A helical tyrosine, with a phenylalanine and a pair of glutamates following it in sequence, marks the site studied here on a TRASH domain-containing protein from Sulfolobaceae. The binder is a 120-residue nanobody, numbered sequentially rather than by an antibody scheme. All complexes are computed models, so the binding outcomes are predictions, not measurements.

Target sequence: MQDPVCKMEVENTTPYRINYRGITYYFCSKGCLDEFKKNLTKYVSPADLNKKIDVKIVYCRPCKYMDRALNLARDILSYFEEVNVELVQGDRGILDIYVNDELVFSRYIEKRFPESEEILKSIGQKLQLARQS

Starting nanobody: QVQLQESGGGLVQPGGSLRLSCTASESLANALHLGWYRQISGKERELVARIMALIGTIDYSDSVKGRFTITRDNTKNTVYLQMNSLKRGDTAVYYCNAIIKERGRLENIWGQGTQVTVSS

In the starting model, all three binder CDRs converge on the target's Tyr79, and CDR3 also reaches its Arg74, Asp75, Glu115 and Glu117. Each design makes one mutation in the current lead, initially the starting nanobody. Mutated residues belong to the binder, and their contact partners to the target.

Ile99→Val shortens a CDR3 side chain that rests against Tyr79. The mutation appears detrimental to predicted binding. The model yields no reliable pose, but valine may be too short to maintain contact with the ring.

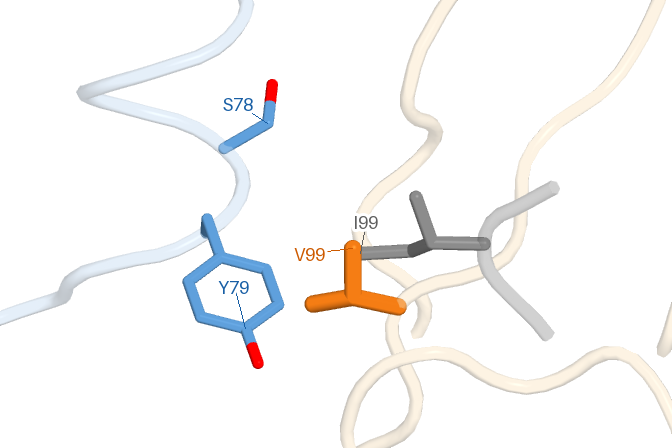
Ile99→Val near target Ser78 and Tyr79, with the old side chain gray, the new one orange and target residues blue. These views use one predicted model apiece and draw its polar contacts as dashes; the text follows the consensus of the predictions, so the two can differ.

Leu54→Arg replaces a CDR2 residue that lies against Tyr79, Glu117, Leu120 and Lys121 and hydrogen-bonds to Tyr79 through its backbone. It may render the binder far less potent than the current lead. No dependable pose emerges. This largely nonpolar niche probably fits leucine closely and accommodates a long, charged group poorly.

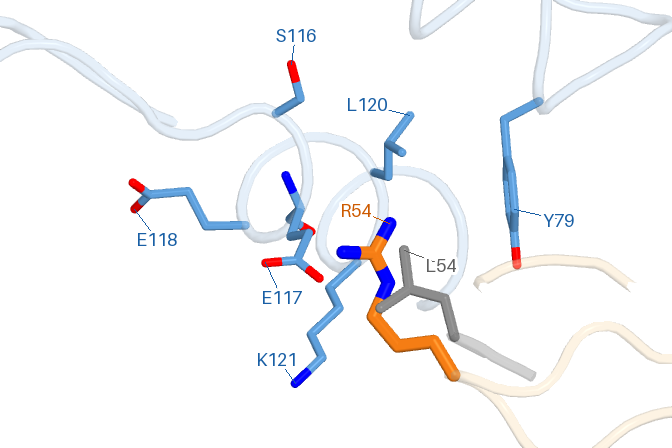
Leu54→Arg, laid onto the earlier pose, with target Tyr79, Glu117, Leu120 and Lys121.

Met52→Ile alters the CDR2 contact with Tyr79 and Phe80. The variant is expected to fall far short of the current lead in binding. Its placement is uncertain, but flexible methionine plausibly follows the aromatic rings in a way that β-branched isoleucine cannot.

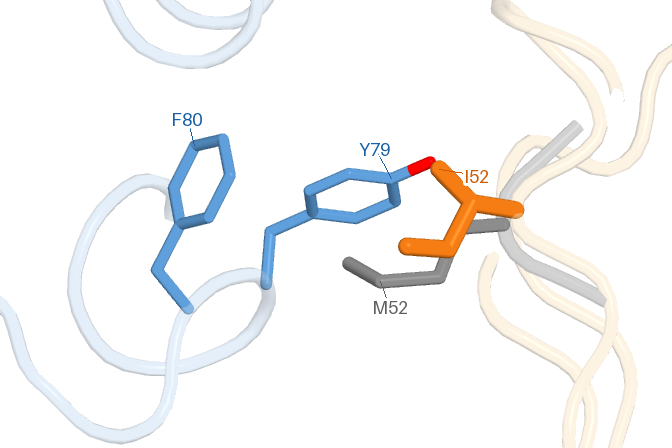
Met52→Ile, laid onto the earlier pose, with target Tyr79 and Phe80.

Leu32→Arg changes a CDR1 residue that hydrogen-bonds to Tyr79 through its backbone. It appears inconsequential for predicted binding and is not retained. The backbone bond persists, Arg32 forms a salt bridge with Glu117, and binder Arg50 and Asp59 pair with target Glu82 and Arg131, respectively. These additions do not explain the unchanged outcome.

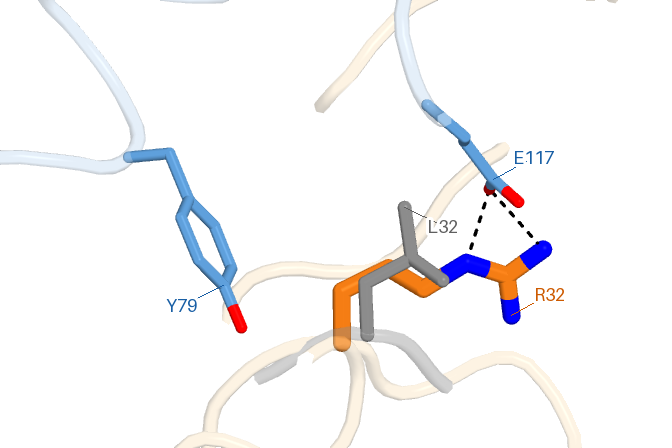
Leu32→Arg with target Tyr79 and Glu117.

Asn108→Arg lengthens a CDR3 residue that only grazes Ser78. It may make the binder more potent, and the design becomes the current lead. Arg108 hydrogen-bonds to the Ser78 backbone, probably because its longer reach brings a donor within range. Binder Asp59 also gains a salt bridge to Arg131.

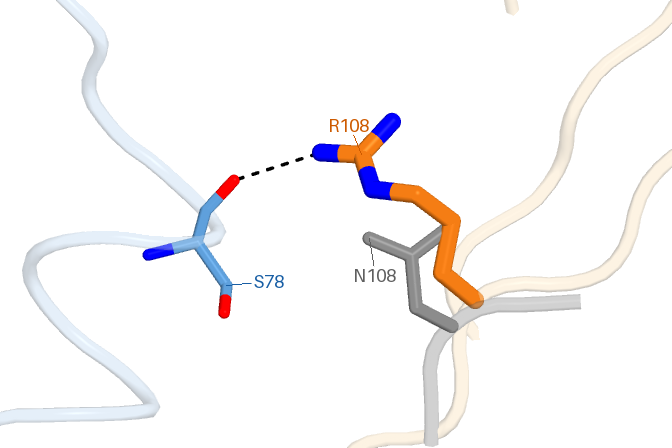
Asn108→Arg with target Ser78.

Arg50→Phe removes a CDR2 positive charge that sits near the like-charged Arg131. The variant is expected to bind far more weakly than the current lead. No reliable pose is obtained. Any relief of repulsion is presumably outweighed by losing a cation near the target's acidic Glu81–Glu82 loop.

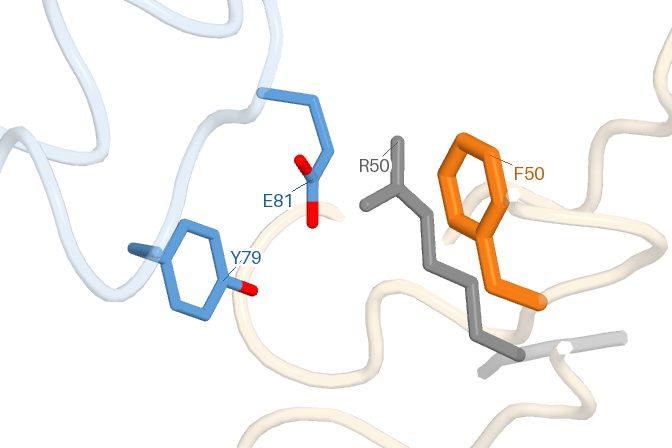
Arg50→Phe with target Tyr79 and Glu81.

Ile99→Ser puts a small polar residue at the CDR3 contact with Tyr79. It appears harmful to predicted binding. Ser99 makes no consistent contact, and binder Leu54 loses its backbone bond to Tyr79. Together with valine, this suggests that the position needs isoleucine's nonpolar reach.

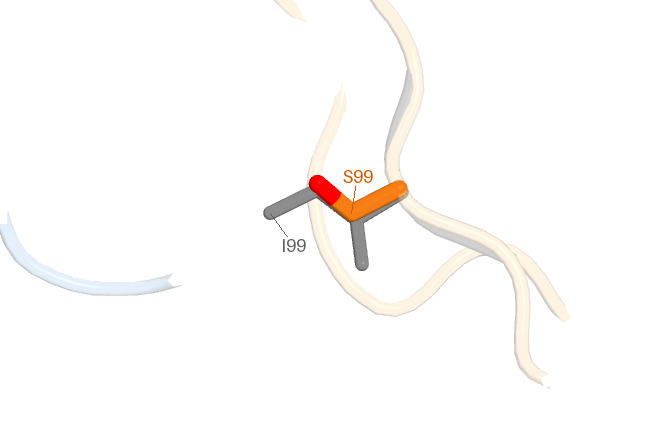
Ile99→Ser, with the old binder laid onto the new pose and no target residue close enough to draw.

Leu106→His exchanges a CDR3 side chain lying against Asp75. It may increase potency relative to the current lead and is carried forward. His106 keeps that contact and hydrogen-bonds to Glu117, while its backbone bonds to Arg74. A polar ring likely suits these acidic neighbors better than leucine does.

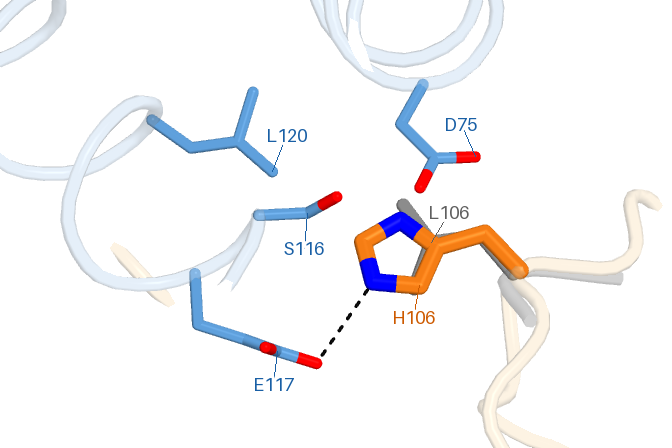
Leu106→His with target Asp75, Ser116, Glu117 and Leu120.

Lys101→Asn neutralizes a CDR3 residue that forms salt bridges with Glu115 and Glu117 and rests against the latter. The variant is expected to fall short of the current lead. Asn101 offers only a hydrogen bond to Glu117, and binder His106 loses its own bond to that residue. The acidic patch apparently prefers a long cation.

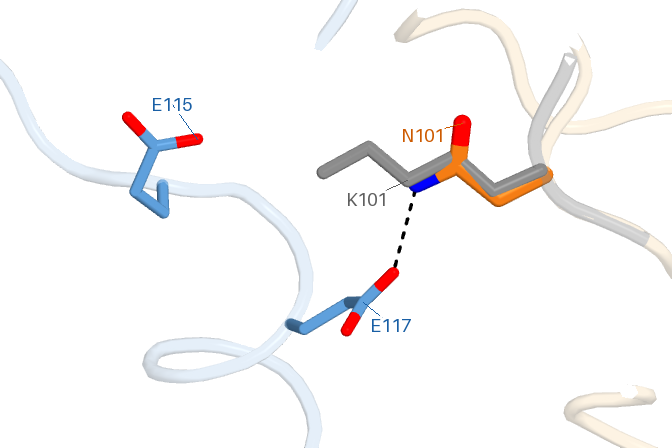
Lys101→Asn with target Glu115 and Glu117.

Asp59→Gly deletes the CDR2 side chain paired with Arg131. It appears detrimental to computed binding. Gly59 has no stable contact, and binder Lys101 loses its bridge to Glu115, although His106 settles against Glu117. The missing charge pair is a likely cause, and glycine may also loosen the backbone.

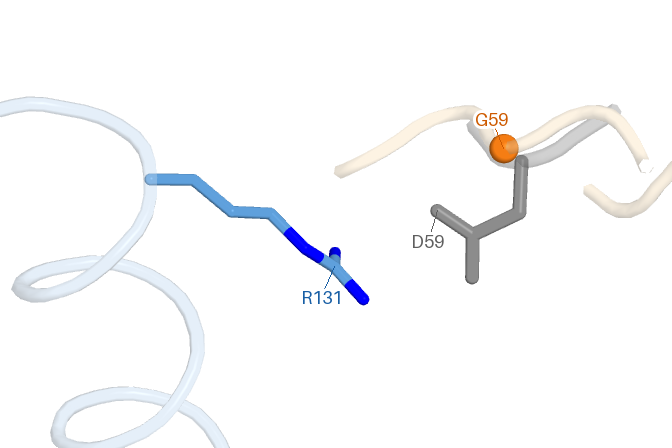
Asp59→Gly with target Arg131.

Leu32→Ala trims the CDR1 residue whose backbone bonds to Tyr79. It may leave the binder far less potent than the current lead. Ala32 keeps the bond and touches Tyr79, and binder Tyr37 meets Glu81. However, binder Leu54 loses contact with Lys121, and Lys101 loses both its Glu115 bridge and its packing against Glu117. Since arginine was tolerated, a large side chain here may support the neighboring loops.

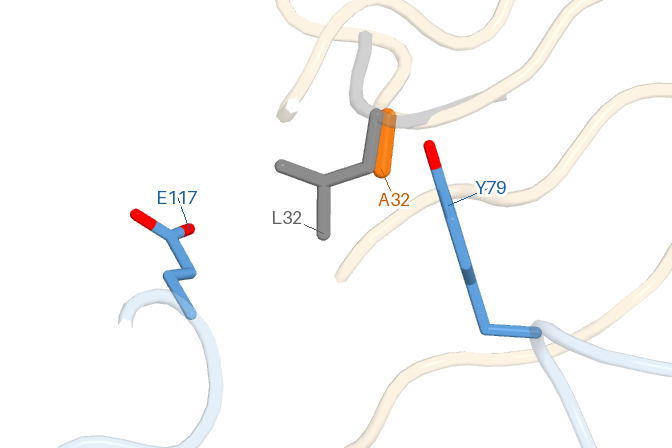
Leu32→Ala with target Tyr79 and Glu117.

Ile55→His changes a CDR2 residue that contacts Tyr79, Phe80 and Gly124 and bonds to Gln128 through its backbone. The variant is expected to fall well below the current lead in binding. The model finds no convincing pose. A polar ring probably fits poorly in the nonpolar space beside Gly124.

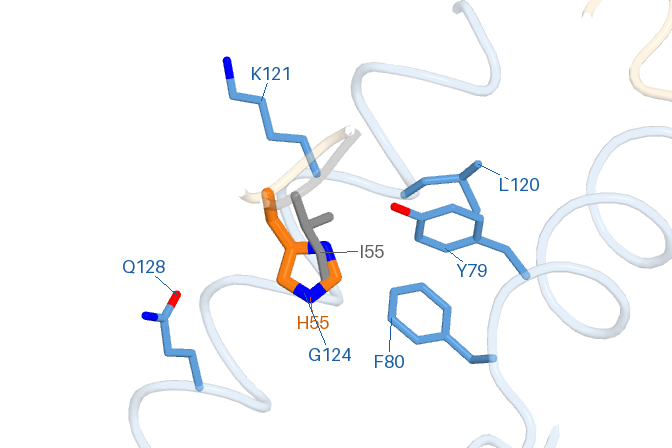
Ile55→His with target Tyr79, Phe80, Gly124 and Gln128.

Arg108→Leu replaces the CDR3 hydrogen-bond donor to the Ser78 backbone. It appears unfavorable for predicted binding. Leu108 only brushes Ser78. Elsewhere in the binder, Ile99 meets Ser78 and His106 bonds to Asp75, but Lys101 releases Glu115. The results with leucine and asparagine suggest that this position needs both length and a donor.

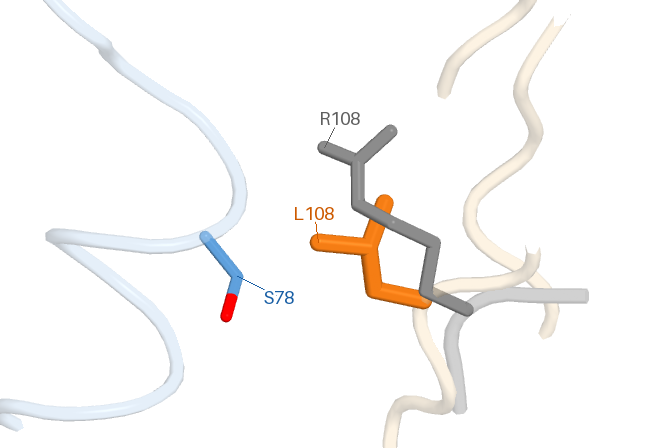
Arg108→Leu with target Ser78.

Ile55→Tyr enlarges the CDR2 residue facing Tyr79, Phe80 and Gly124. It may lower potency relative to the current lead. Tyr55 keeps these contacts and lies against Gln128, but the backbone bond to Gln128 is gone. As with histidine, a ring seems to fit less well than a compact aliphatic group.

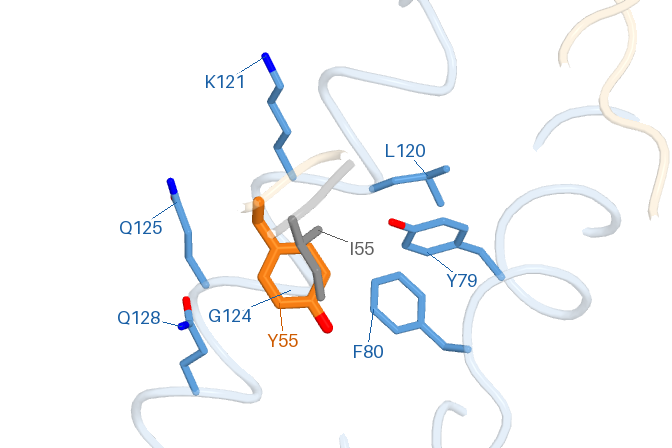
Ile55→Tyr with target Tyr79, Phe80, Gly124 and Gln128.

Arg50→Gly removes a CDR2 side chain that, in the current lead, forms a salt bridge with Glu82. The variant is expected to bind much more weakly. Gly50 makes no lasting contact. Binder Met52 loses Phe80 and Lys101 loses Glu115, though His106 gains a bond to Asp75. Both replacements of Arg50 are consistent with a need for positive charge beside the acidic loop.

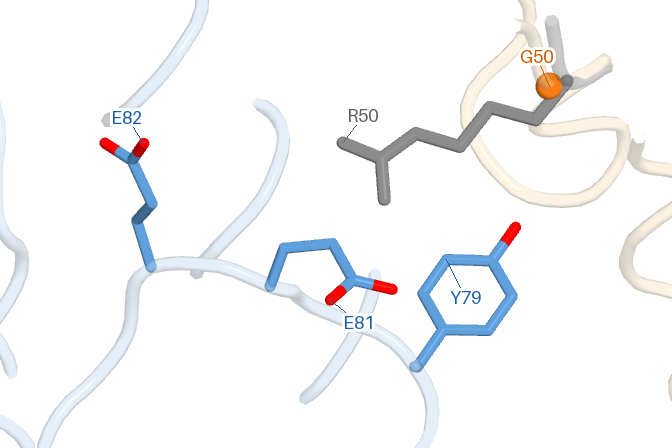
Arg50→Gly with target Tyr79, Glu81 and Glu82.

Asp59→Glu extends the CDR2 acid that pairs with Arg131. It appears neutral for predicted binding and is not adopted. Glu59 preserves the salt bridge, and binder His106 rests against Glu117. Set against the glycine result, this suggests that charge matters more here than exact length.

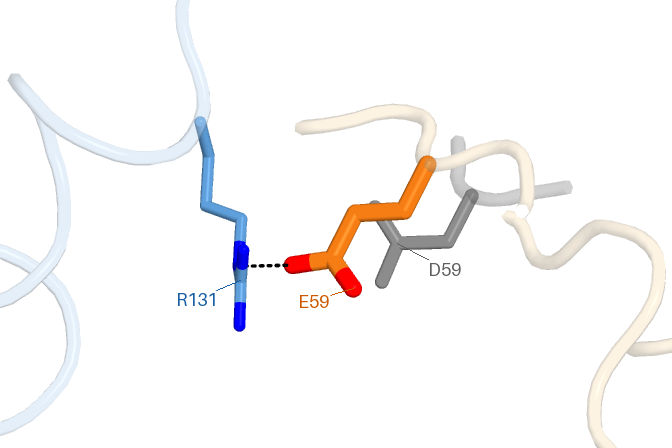
Asp59→Glu with target Arg131.

His33→Lys replaces a CDR1 ring lying against Tyr79. It may render the binder more potent, and the design becomes the current lead. Lys33 still contacts Tyr79, hydrogen-bonds to the backbones of Ser78 and Tyr79, and forms a salt bridge with Glu81. Binder framework residue Tyr37 also touches and hydrogen-bonds to Glu81, and Ile99 meets Ser78. Lysine's amine probably complements the carbonyls at the end of the target helix and the adjacent acid.

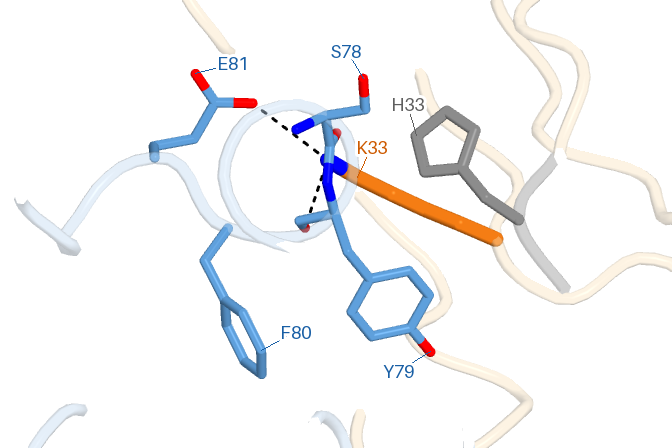
His33→Lys with target Ser78, Tyr79, Phe80 and Glu81.

Leu54→Ile moves the branch point of the CDR2 side chain seated among Tyr79, Glu117, Leu120 and Lys121. The variant is expected to fall short of the current lead. Ile54 loses contact with Lys121, and the pose shifts. Binder Leu32, Ala53 and Ile55 gain contacts with Tyr79, but Lys33 and Tyr37 disengage from Glu81. The niche seems to select for leucine's shape as well as its hydrophobicity.

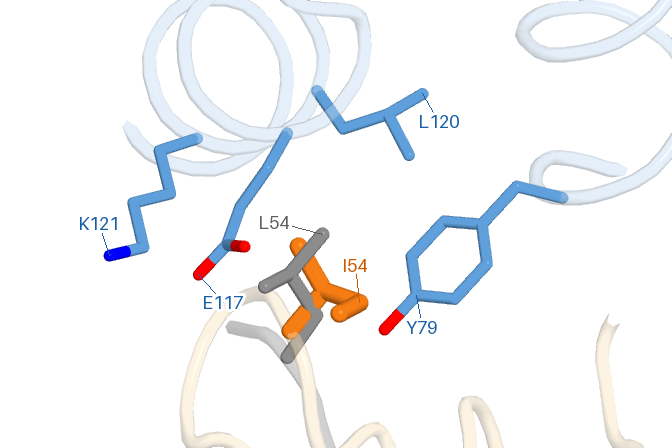
Leu54→Ile with target Tyr79, Glu117, Leu120 and Lys121.

The best design overall combines His33→Lys, Leu106→His and Asn108→Arg. It is predicted to bind far better than the starting nanobody, with moderate confidence in the modeled interface.

Final nanobody: QVQLQESGGGLVQPGGSLRLSCTASESLANALKLGWYRQISGKERELVARIMALIGTIDYSDSVKGRFTITRDNTKNTVYLQMNSLKRGDTAVYYCNAIIKERGRHERIWGQGTQVTVSS

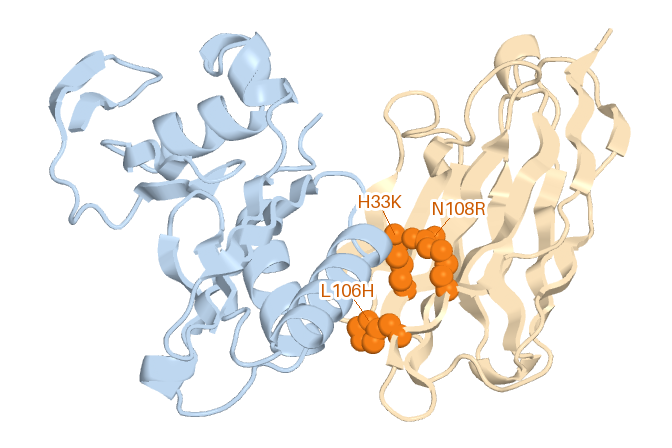
The final complex, with the target pale blue, the binder pale orange and side chains that differ from the start as orange spheres.

The predictions favor a binder that encloses target Tyr79 and the adjoining Phe80, Leu120 and Gly124 with closely fitted nonpolar side chains: methionine at binder position 52, leucine at 54, and isoleucine at 55 and 99. Around this core, they favor cations and hydrogen-bond donors. Binder Lys33 and Arg50 address target Glu81 and Glu82, Lys101 and His106 address Glu117, and Lys33 and Arg108 bond to the backbone at Ser78. Binder position 32 accepts leucine or arginine. Position 59 accepts either acid, although its bridge to target Arg131 is absent from the final model.

The changes to avoid, according to these predictions, are altered branching or shorter side chains in the core, arginine at binder position 54, rings at 55, alanine at 32, and loss of the charge at 50, 59, 101 or 108.